Target, an HPF/RaiA family ribosome-associated protein from Geothrix: MRIEVRSSGFTTSEALRAHLERRLGSAIARRADGILRLVVRMRDENGPRGGLDKRCRIEFELRGGPRQVVEAVAGDFYAAVDAASRRLGRAVDRALDRPLG

Starting design, a 69-residue minibinder: EEDEHATIYTFKDGGYLRFVFNAEGELLSQTRSPDGRFFFPPNFEERLEDLSEEEIERLKEEAREEARR

The binder's first strand pairs with the target strand running from Arg2 to Ser8. Beside it, the binder's second strand faces a target helix bearing Glu14, Arg17 and Glu21, and a binder loop reaches target Met1, Ile3, Leu24 and Ile28. All structures and binding effects here are computed, not measured. Mutations are in the binder, and each design is compared with the baseline, the best design so far.

## Design 1: A6R+Y9D

For the A6R+Y9D variant, the interface is predicted to bind far worse. In the baseline, Ala6 pairs through its backbone with target Val5, and Tyr9 rests against target Arg2. The variant has no reliable pose, so its contacts are unknown. Two new charges may disturb the pairing strand, but neither can be singled out.

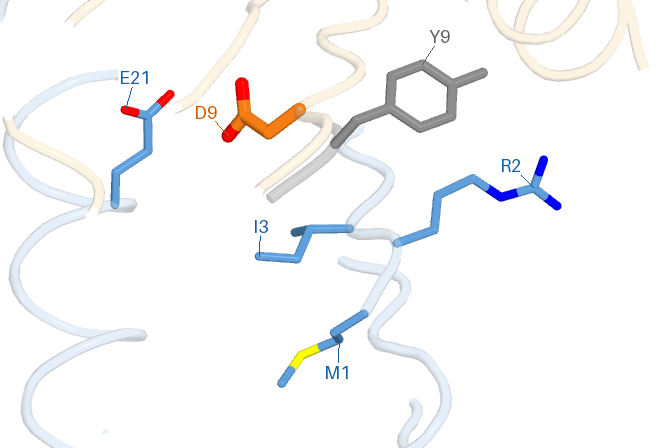
Y9D, laid onto the baseline pose near target Met1, Arg2, Ile3 and Glu21, with the old side chain gray, the new one orange and target residues blue. Throughout, dashed lines are the polar contacts of just the one model drawn; the description keeps to bonds found in a majority of the models.

## Design 2: V20Y

If V20Y is made, binding is likely to be poorer. On the second strand, Val20 has no persistent contact, whereas tyrosine reaches target Arg17. However, binder Phe38 leaves target Glu21 and binder Glu1 loses its hydrogen bond to target Ser8, suggesting that the larger ring unsettles other contacts.

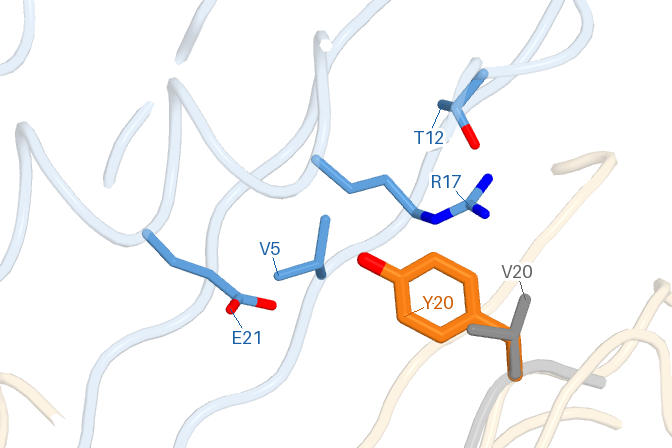
V20Y near target Val5, Thr12, Arg17 and Glu21.

## Design 3: E2D+E4P

The E2D+E4P variant is a weaker predicted binder than the baseline. The shorter Asp2 loses the salt bridges to target Arg6 and Arg41. Pro4 gives up backbone pairing with target Ser7, a hydrogen bond to Thr12 and a salt bridge to Arg17. Binder Asp3 also comes unpaired. Proline lacks a backbone NH and plausibly frays the strand, though either mutation may contribute.

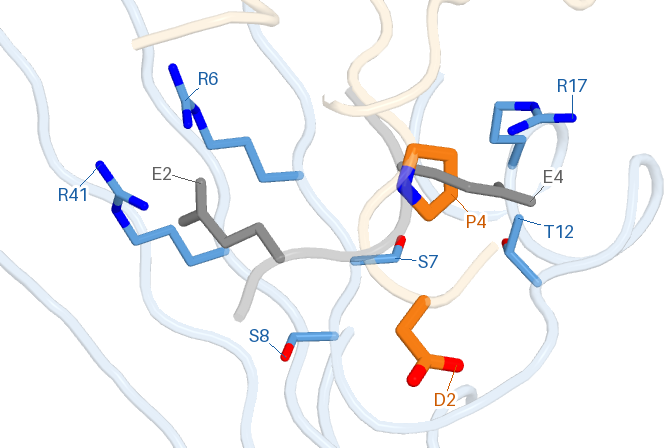
E2D+E4P near target Arg6, Ser7, Thr12, Arg17 and Arg41.

## Design 4: E2W

Here E2W is examined, and predicted binding is enhanced by it. In the N-terminal loop, tryptophan gives up the glutamate's salt bridges but lies against target Arg6, Ser7, Ser8, Arg41 and Arg43. A broad aromatic ring suits arginine's flat, charged head and aliphatic stem, which may outweigh the lost charge pairing. E2W joins the baseline.

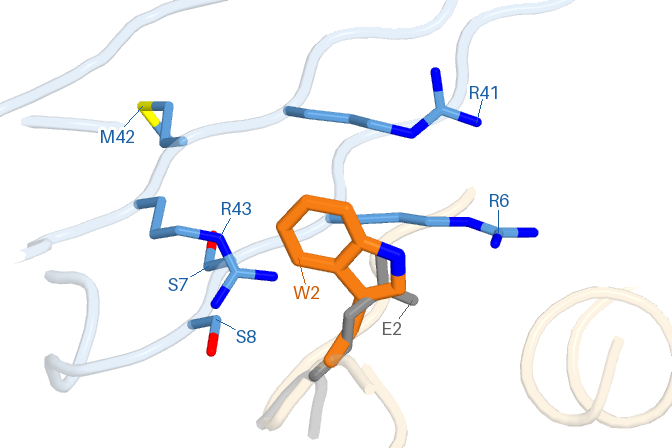
E2W near target Arg6, Ser7, Ser8, Arg41 and Arg43.

## Design 5: R18E

Introducing R18E sharply lowers the predicted affinity. On the second strand, Arg18 forms salt bridges with target Glu14 and Glu21 while lying against Arg17. Glutamate pairs with Arg17 instead, but loses those bridges and puts negative charge near Glu21. The acidic residues appear to govern this patch of helix.

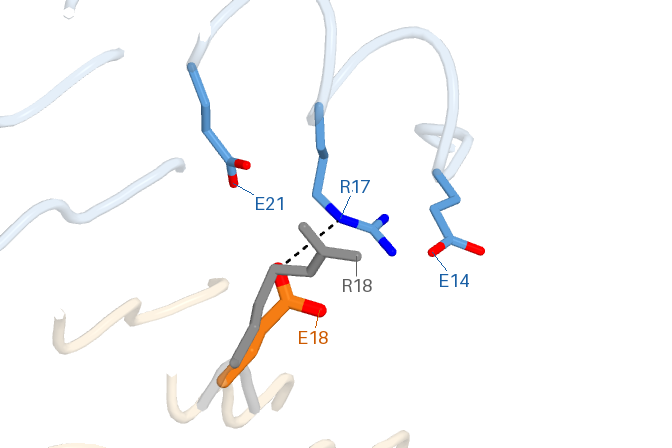
R18E near target Glu14, Arg17 and Glu21.

## Design 6: D3N

For the D3N variant, the modelled interface binds worse. Asn3 keeps the backbone pairing with target Ser7 and the hydrogen bond to the Gly9 backbone, but no longer touches Ser8. Binder Trp2 also loses target Arg43. A neutral amide may anchor this strand end less firmly than a carboxylate.

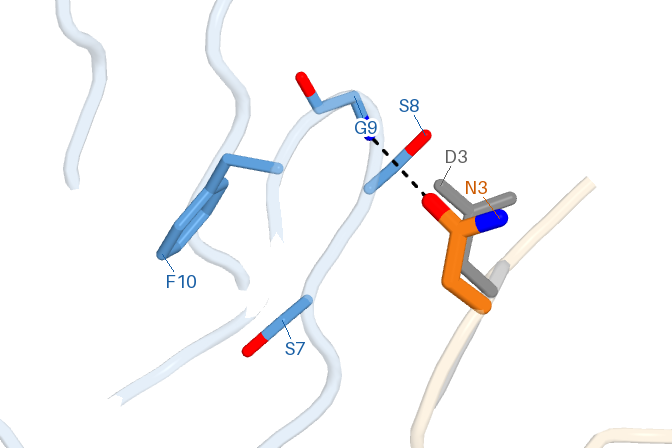
D3N near target Ser7, Ser8, Gly9 and Phe10.

## Design 7: R18L

If R18L is made, binding is likely to be poorer. Leucine only grazes target Arg17 and cannot form salt bridges with Glu14 or Glu21. The loss is smaller than with glutamate, perhaps because leucine adds no repulsion toward those acids.

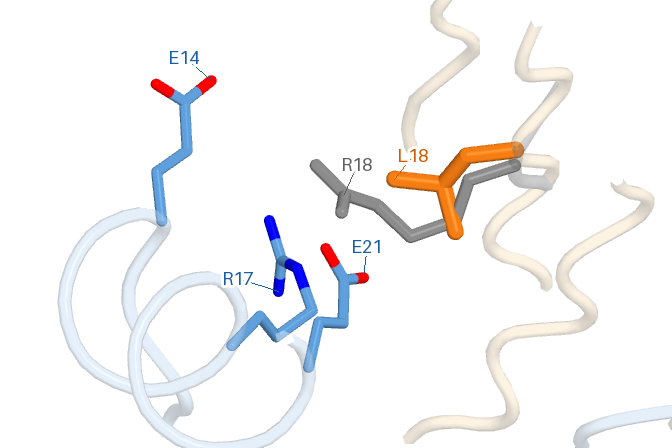
R18L near target Glu14, Arg17 and Glu21.

## Design 8: W2F

The W2F variant is expected to be a weaker binder than the baseline. Phenylalanine still meets target Arg6 and Ser8, but not Ser7, Arg41 or Arg43. Aromatic character alone seems insufficient, and tryptophan's larger ring system probably spans this surface better.

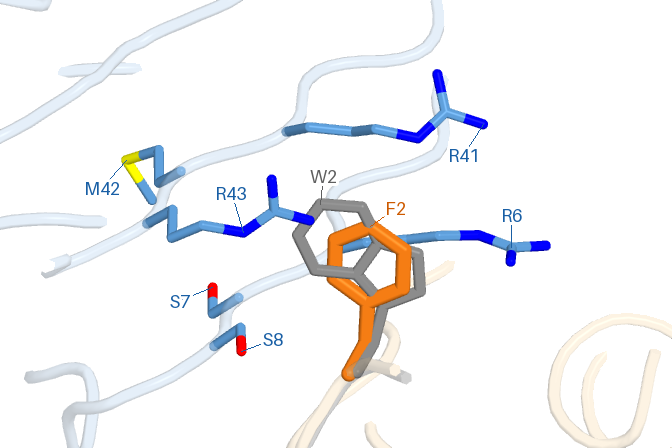
W2F near target Arg6, Ser7, Ser8, Arg41 and Arg43.

## Design 9: D3Y+H5Y

Here D3Y+H5Y is examined, and predicted binding is diminished. Tyr3 only brushes target Ser7, losing the backbone pairing and the hydrogen bond to Gly9. Tyr5 stays against target Arg6 without histidine's hydrogen bond. Both rings displace polar interactions along the first strand, and their effects cannot be separated.

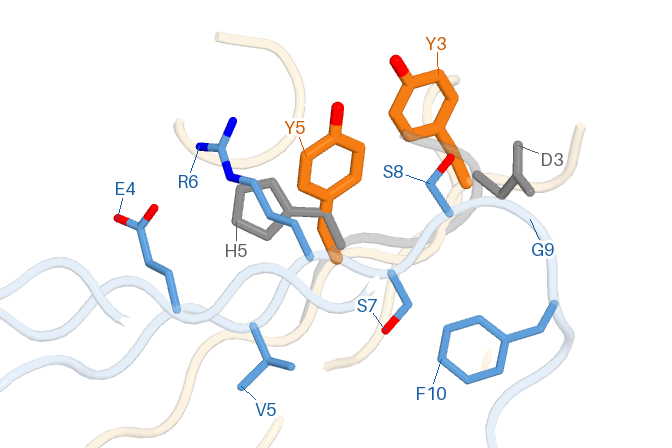
D3Y+H5Y near target Arg6, Ser7, Ser8 and Gly9.

## Design 10: E4V+F40T

Introducing E4V+F40T greatly lowers the predicted affinity. Val4 keeps its backbone pairing with target Ser7 but loses the polar links to Thr12 and Arg17. In the binder loop, Phe40 covers target Met1, Ile3, Leu24, Gly25 and Ile28, whereas the small, polar threonine reaches only Met1. Uncovering this hydrophobic patch is probably costly, though both mutations remove contacts.

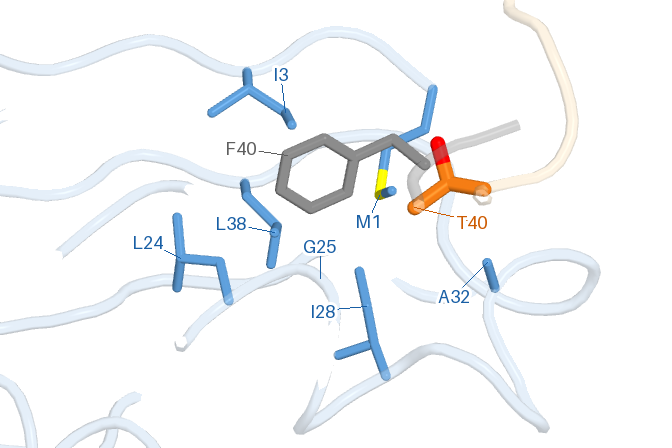
F40T near target Met1, Ile3, Leu24, Gly25 and Ile28.

## Design 11: R18F

For the R18F variant, the interface is predicted to bind far worse. Phenylalanine preserves the packing against target Arg17 but not the salt bridges to Glu14 and Glu21. Every replacement tried here loses those bridges, which points to a need for positive charge. The contacts do not explain why phenylalanine fares worse than leucine.

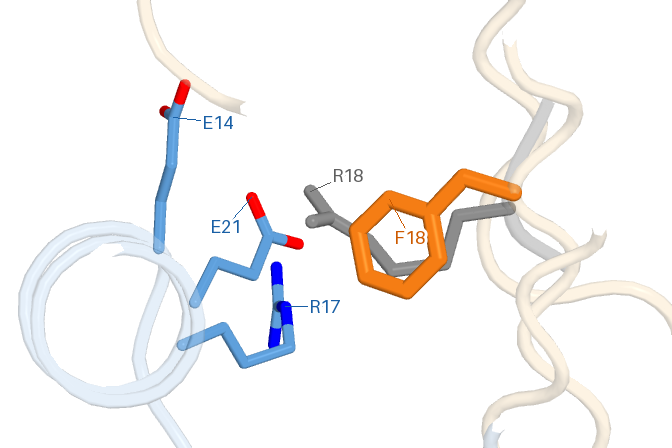
R18F near target Glu14, Arg17 and Glu21.

## Design 12: H5R+I8F

If H5R+I8F is made, binding is likely to be much poorer. Arg5 replaces a hydrogen bond to target Arg6 with a close approach of like charges. Phe8 keeps isoleucine's contacts with target Ile3 and Glu21 and adds Val5, but binder Phe40 and Pro41 no longer rest on target Met1. Repulsion, crowding or both could be responsible.

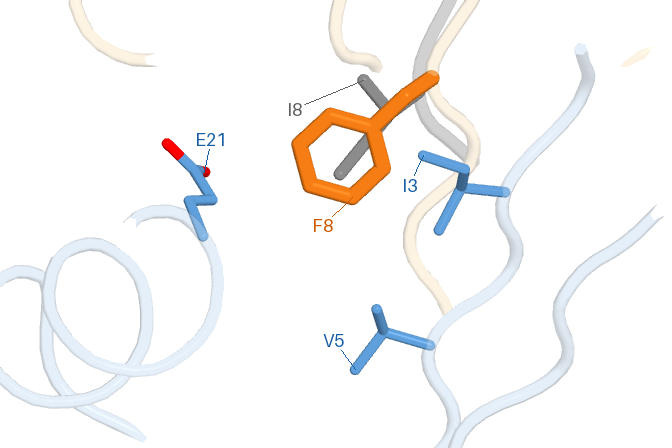
I8F near target Ile3, Val5 and Glu21.

## Design 13: A6G+N43L

The A6G+N43L variant is a stronger predicted binder than the baseline. Gly6 keeps the backbone pairing with target Val5. In the loop, Leu43 trades asparagine's hydrogen bond to the target Met1 backbone for packing against Arg2. Binder Glu4 gains target Thr11 and binder Phe38 gains target Arg22, while binder Trp2 retains only target Arg6. The interface may be settling differently, but the gain cannot be assigned to one mutation. Both enter the baseline.

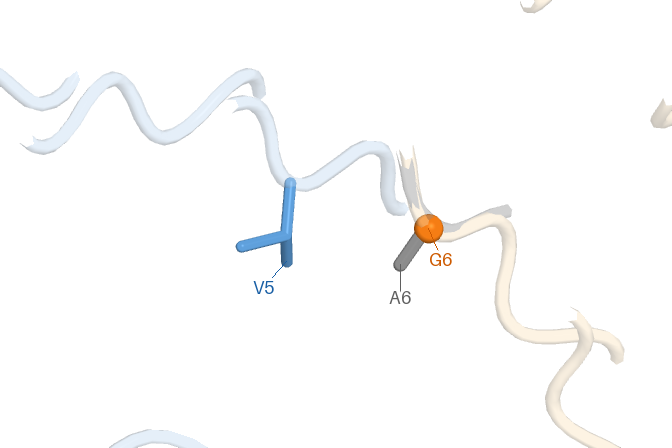
A6G beside target Val5.

## Design 14: W2E+E4D

Here W2E+E4D is examined, and predicted binding is greatly diminished. Glu2 leaves target Arg6 and only skims the stretch from Ser7 to Thr11. Asp4 looks well connected, with hydrogen bonds to target Ser7 and Thr12 and a salt bridge to Arg17, but it loses Thr11, and binder Asp3 comes unpaired. Removing tryptophan and shortening the acid may both pull the strand end out of place.

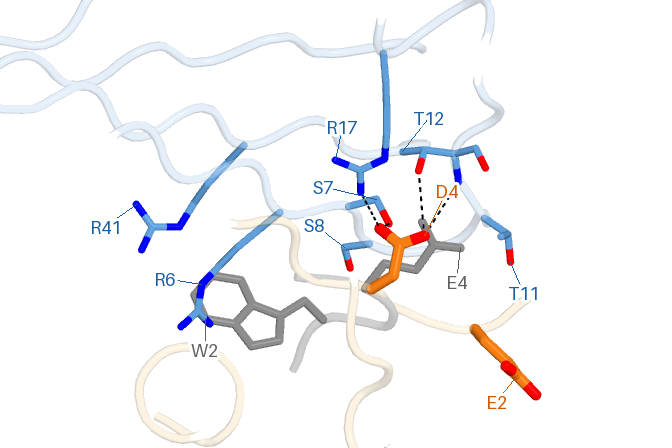
W2E+E4D near target Arg6, Ser7, Thr11, Thr12 and Arg17.

## Design 15: T7M+S33I

Introducing T7M+S33I raises the predicted affinity. Met7, on the first strand, lies against target Glu4 without threonine's hydrogen bond. Position 33, on the third strand, makes no lasting target contact as serine or isoleucine. Binder Trp2 regains target Ser7, Ser8 and Arg43, so the benefit may be indirect, and the local contacts do not account for it. Both mutations are carried forward.

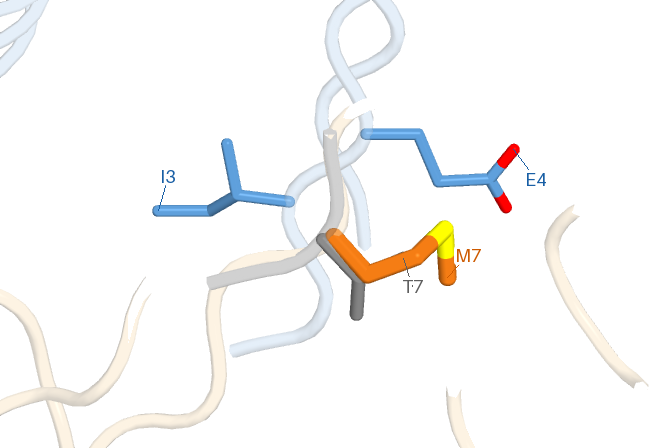
T7M near target Ile3 and Glu4.

## Design 16: A67K

For the A67K variant, the modelled interface binds worse. Near the end of the binder's helix, Ala67 hydrogen bonds through its backbone to target Arg6, whereas lysine makes no stable contact. Binder His5 also loses its hydrogen bond to that arginine. Added positive charge may be unwelcome so close to it.

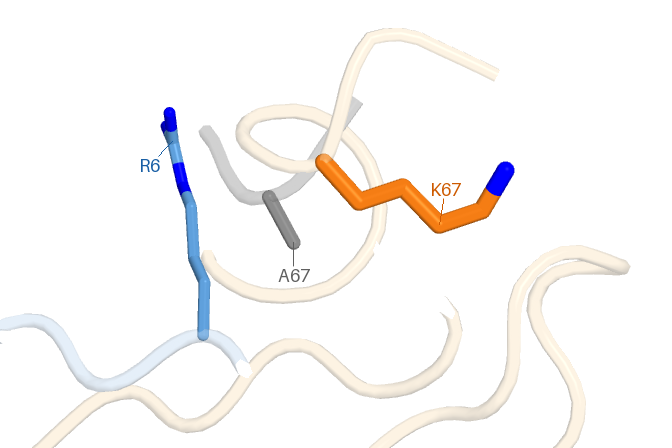
A67K beside target Arg6.

## Design 17: D3I+E66D

If D3I+E66D is made, binding is likely to be much poorer. Ile3 stays paired with target Ser7 and touches Phe10, but loses the Ser8 contact and the hydrogen bond to Gly9. In the helix, Asp66 keeps the salt bridge to target Arg2, although neighboring binder Ala67 lets go of target Arg6. The result fits a preference for aspartate at position 3 without isolating it.

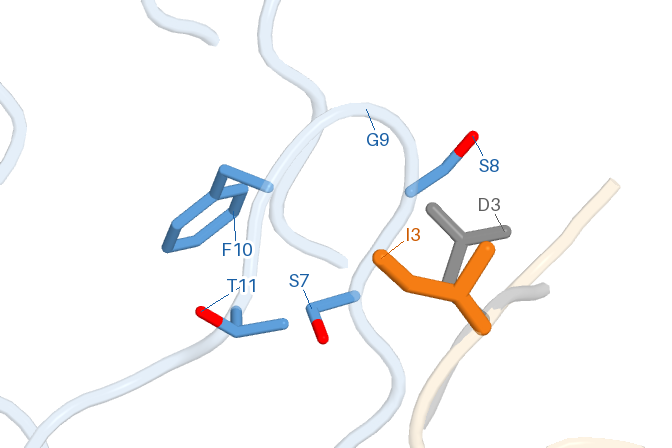
D3I near target Ser7, Ser8, Gly9 and Phe10.

## Design 18: E4L

The E4L variant is a far weaker predicted binder than the baseline. Leucine keeps the backbone pairing with target Ser7 and still touches Thr12, but loses Thr11 and the hydrogen bonds to Thr12's side chain and backbone. This single mutation suggests that the target loop needs a polar partner, for which hydrophobic packing is no substitute.

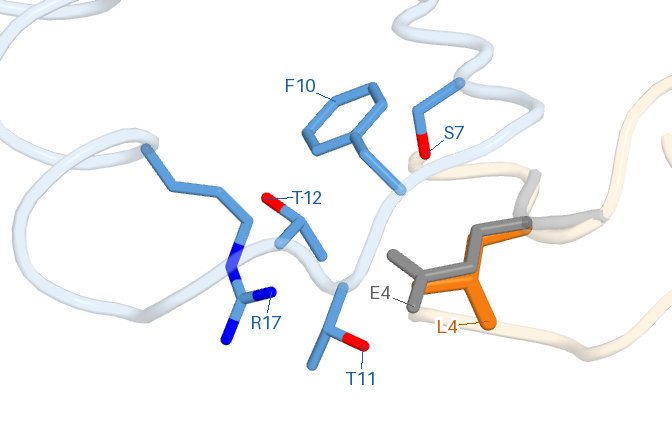
E4L near target Ser7, Thr11, Thr12 and Arg17.

## Final design

The best design overall is Design 15, which carries E2W+A6G+T7M+S33I+N43L and is predicted to bind far better than the start, with a confidently modelled interface.

Final sequence: EWDEHGMIYTFKDGGYLRFVFNAEGELLSQTRIPDGRFFFPPLFEERLEDLSEEEIERLKEEAREEARR

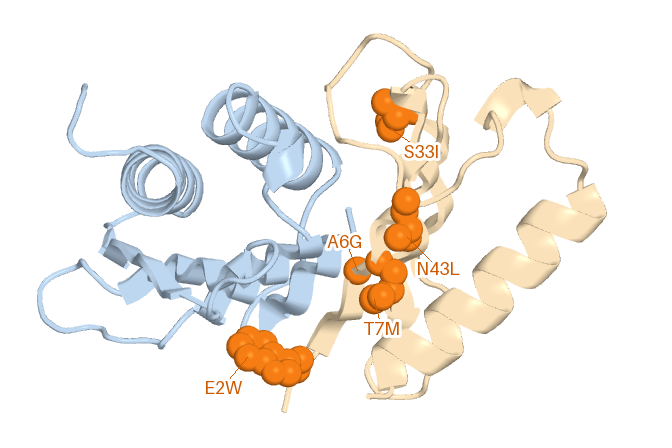
The final complex, with the target pale blue, the binder pale orange and side chains that differ from the start as orange spheres.

## What the target wants

The predictions favor an unbroken binder strand paired with target Ile3, Val5 and Ser7. At its start, they favor tryptophan at position 2 against the target's arginines, aspartate at 3 for the target Gly9 backbone, and glutamate at 4 for target Thr12. On the second strand, they favor arginine at 18, bridging target Glu14 and Glu21. Single mutations support each of these choices.

Paired mutations give less certain support to a large hydrophobic residue at binder position 40, over target Ile3, Leu24 and Ile28, and to histidine at 5 and isoleucine at 8. The binder's Gly6 with Leu43, and Met7 with Ile33, are favored only as pairs.

The predictions argue against proline in the pairing strand, hydrophobic replacements for the acids at 3 and 4, neutral or acidic residues at 18, tyrosine at 20, and added positive charge near target Arg6.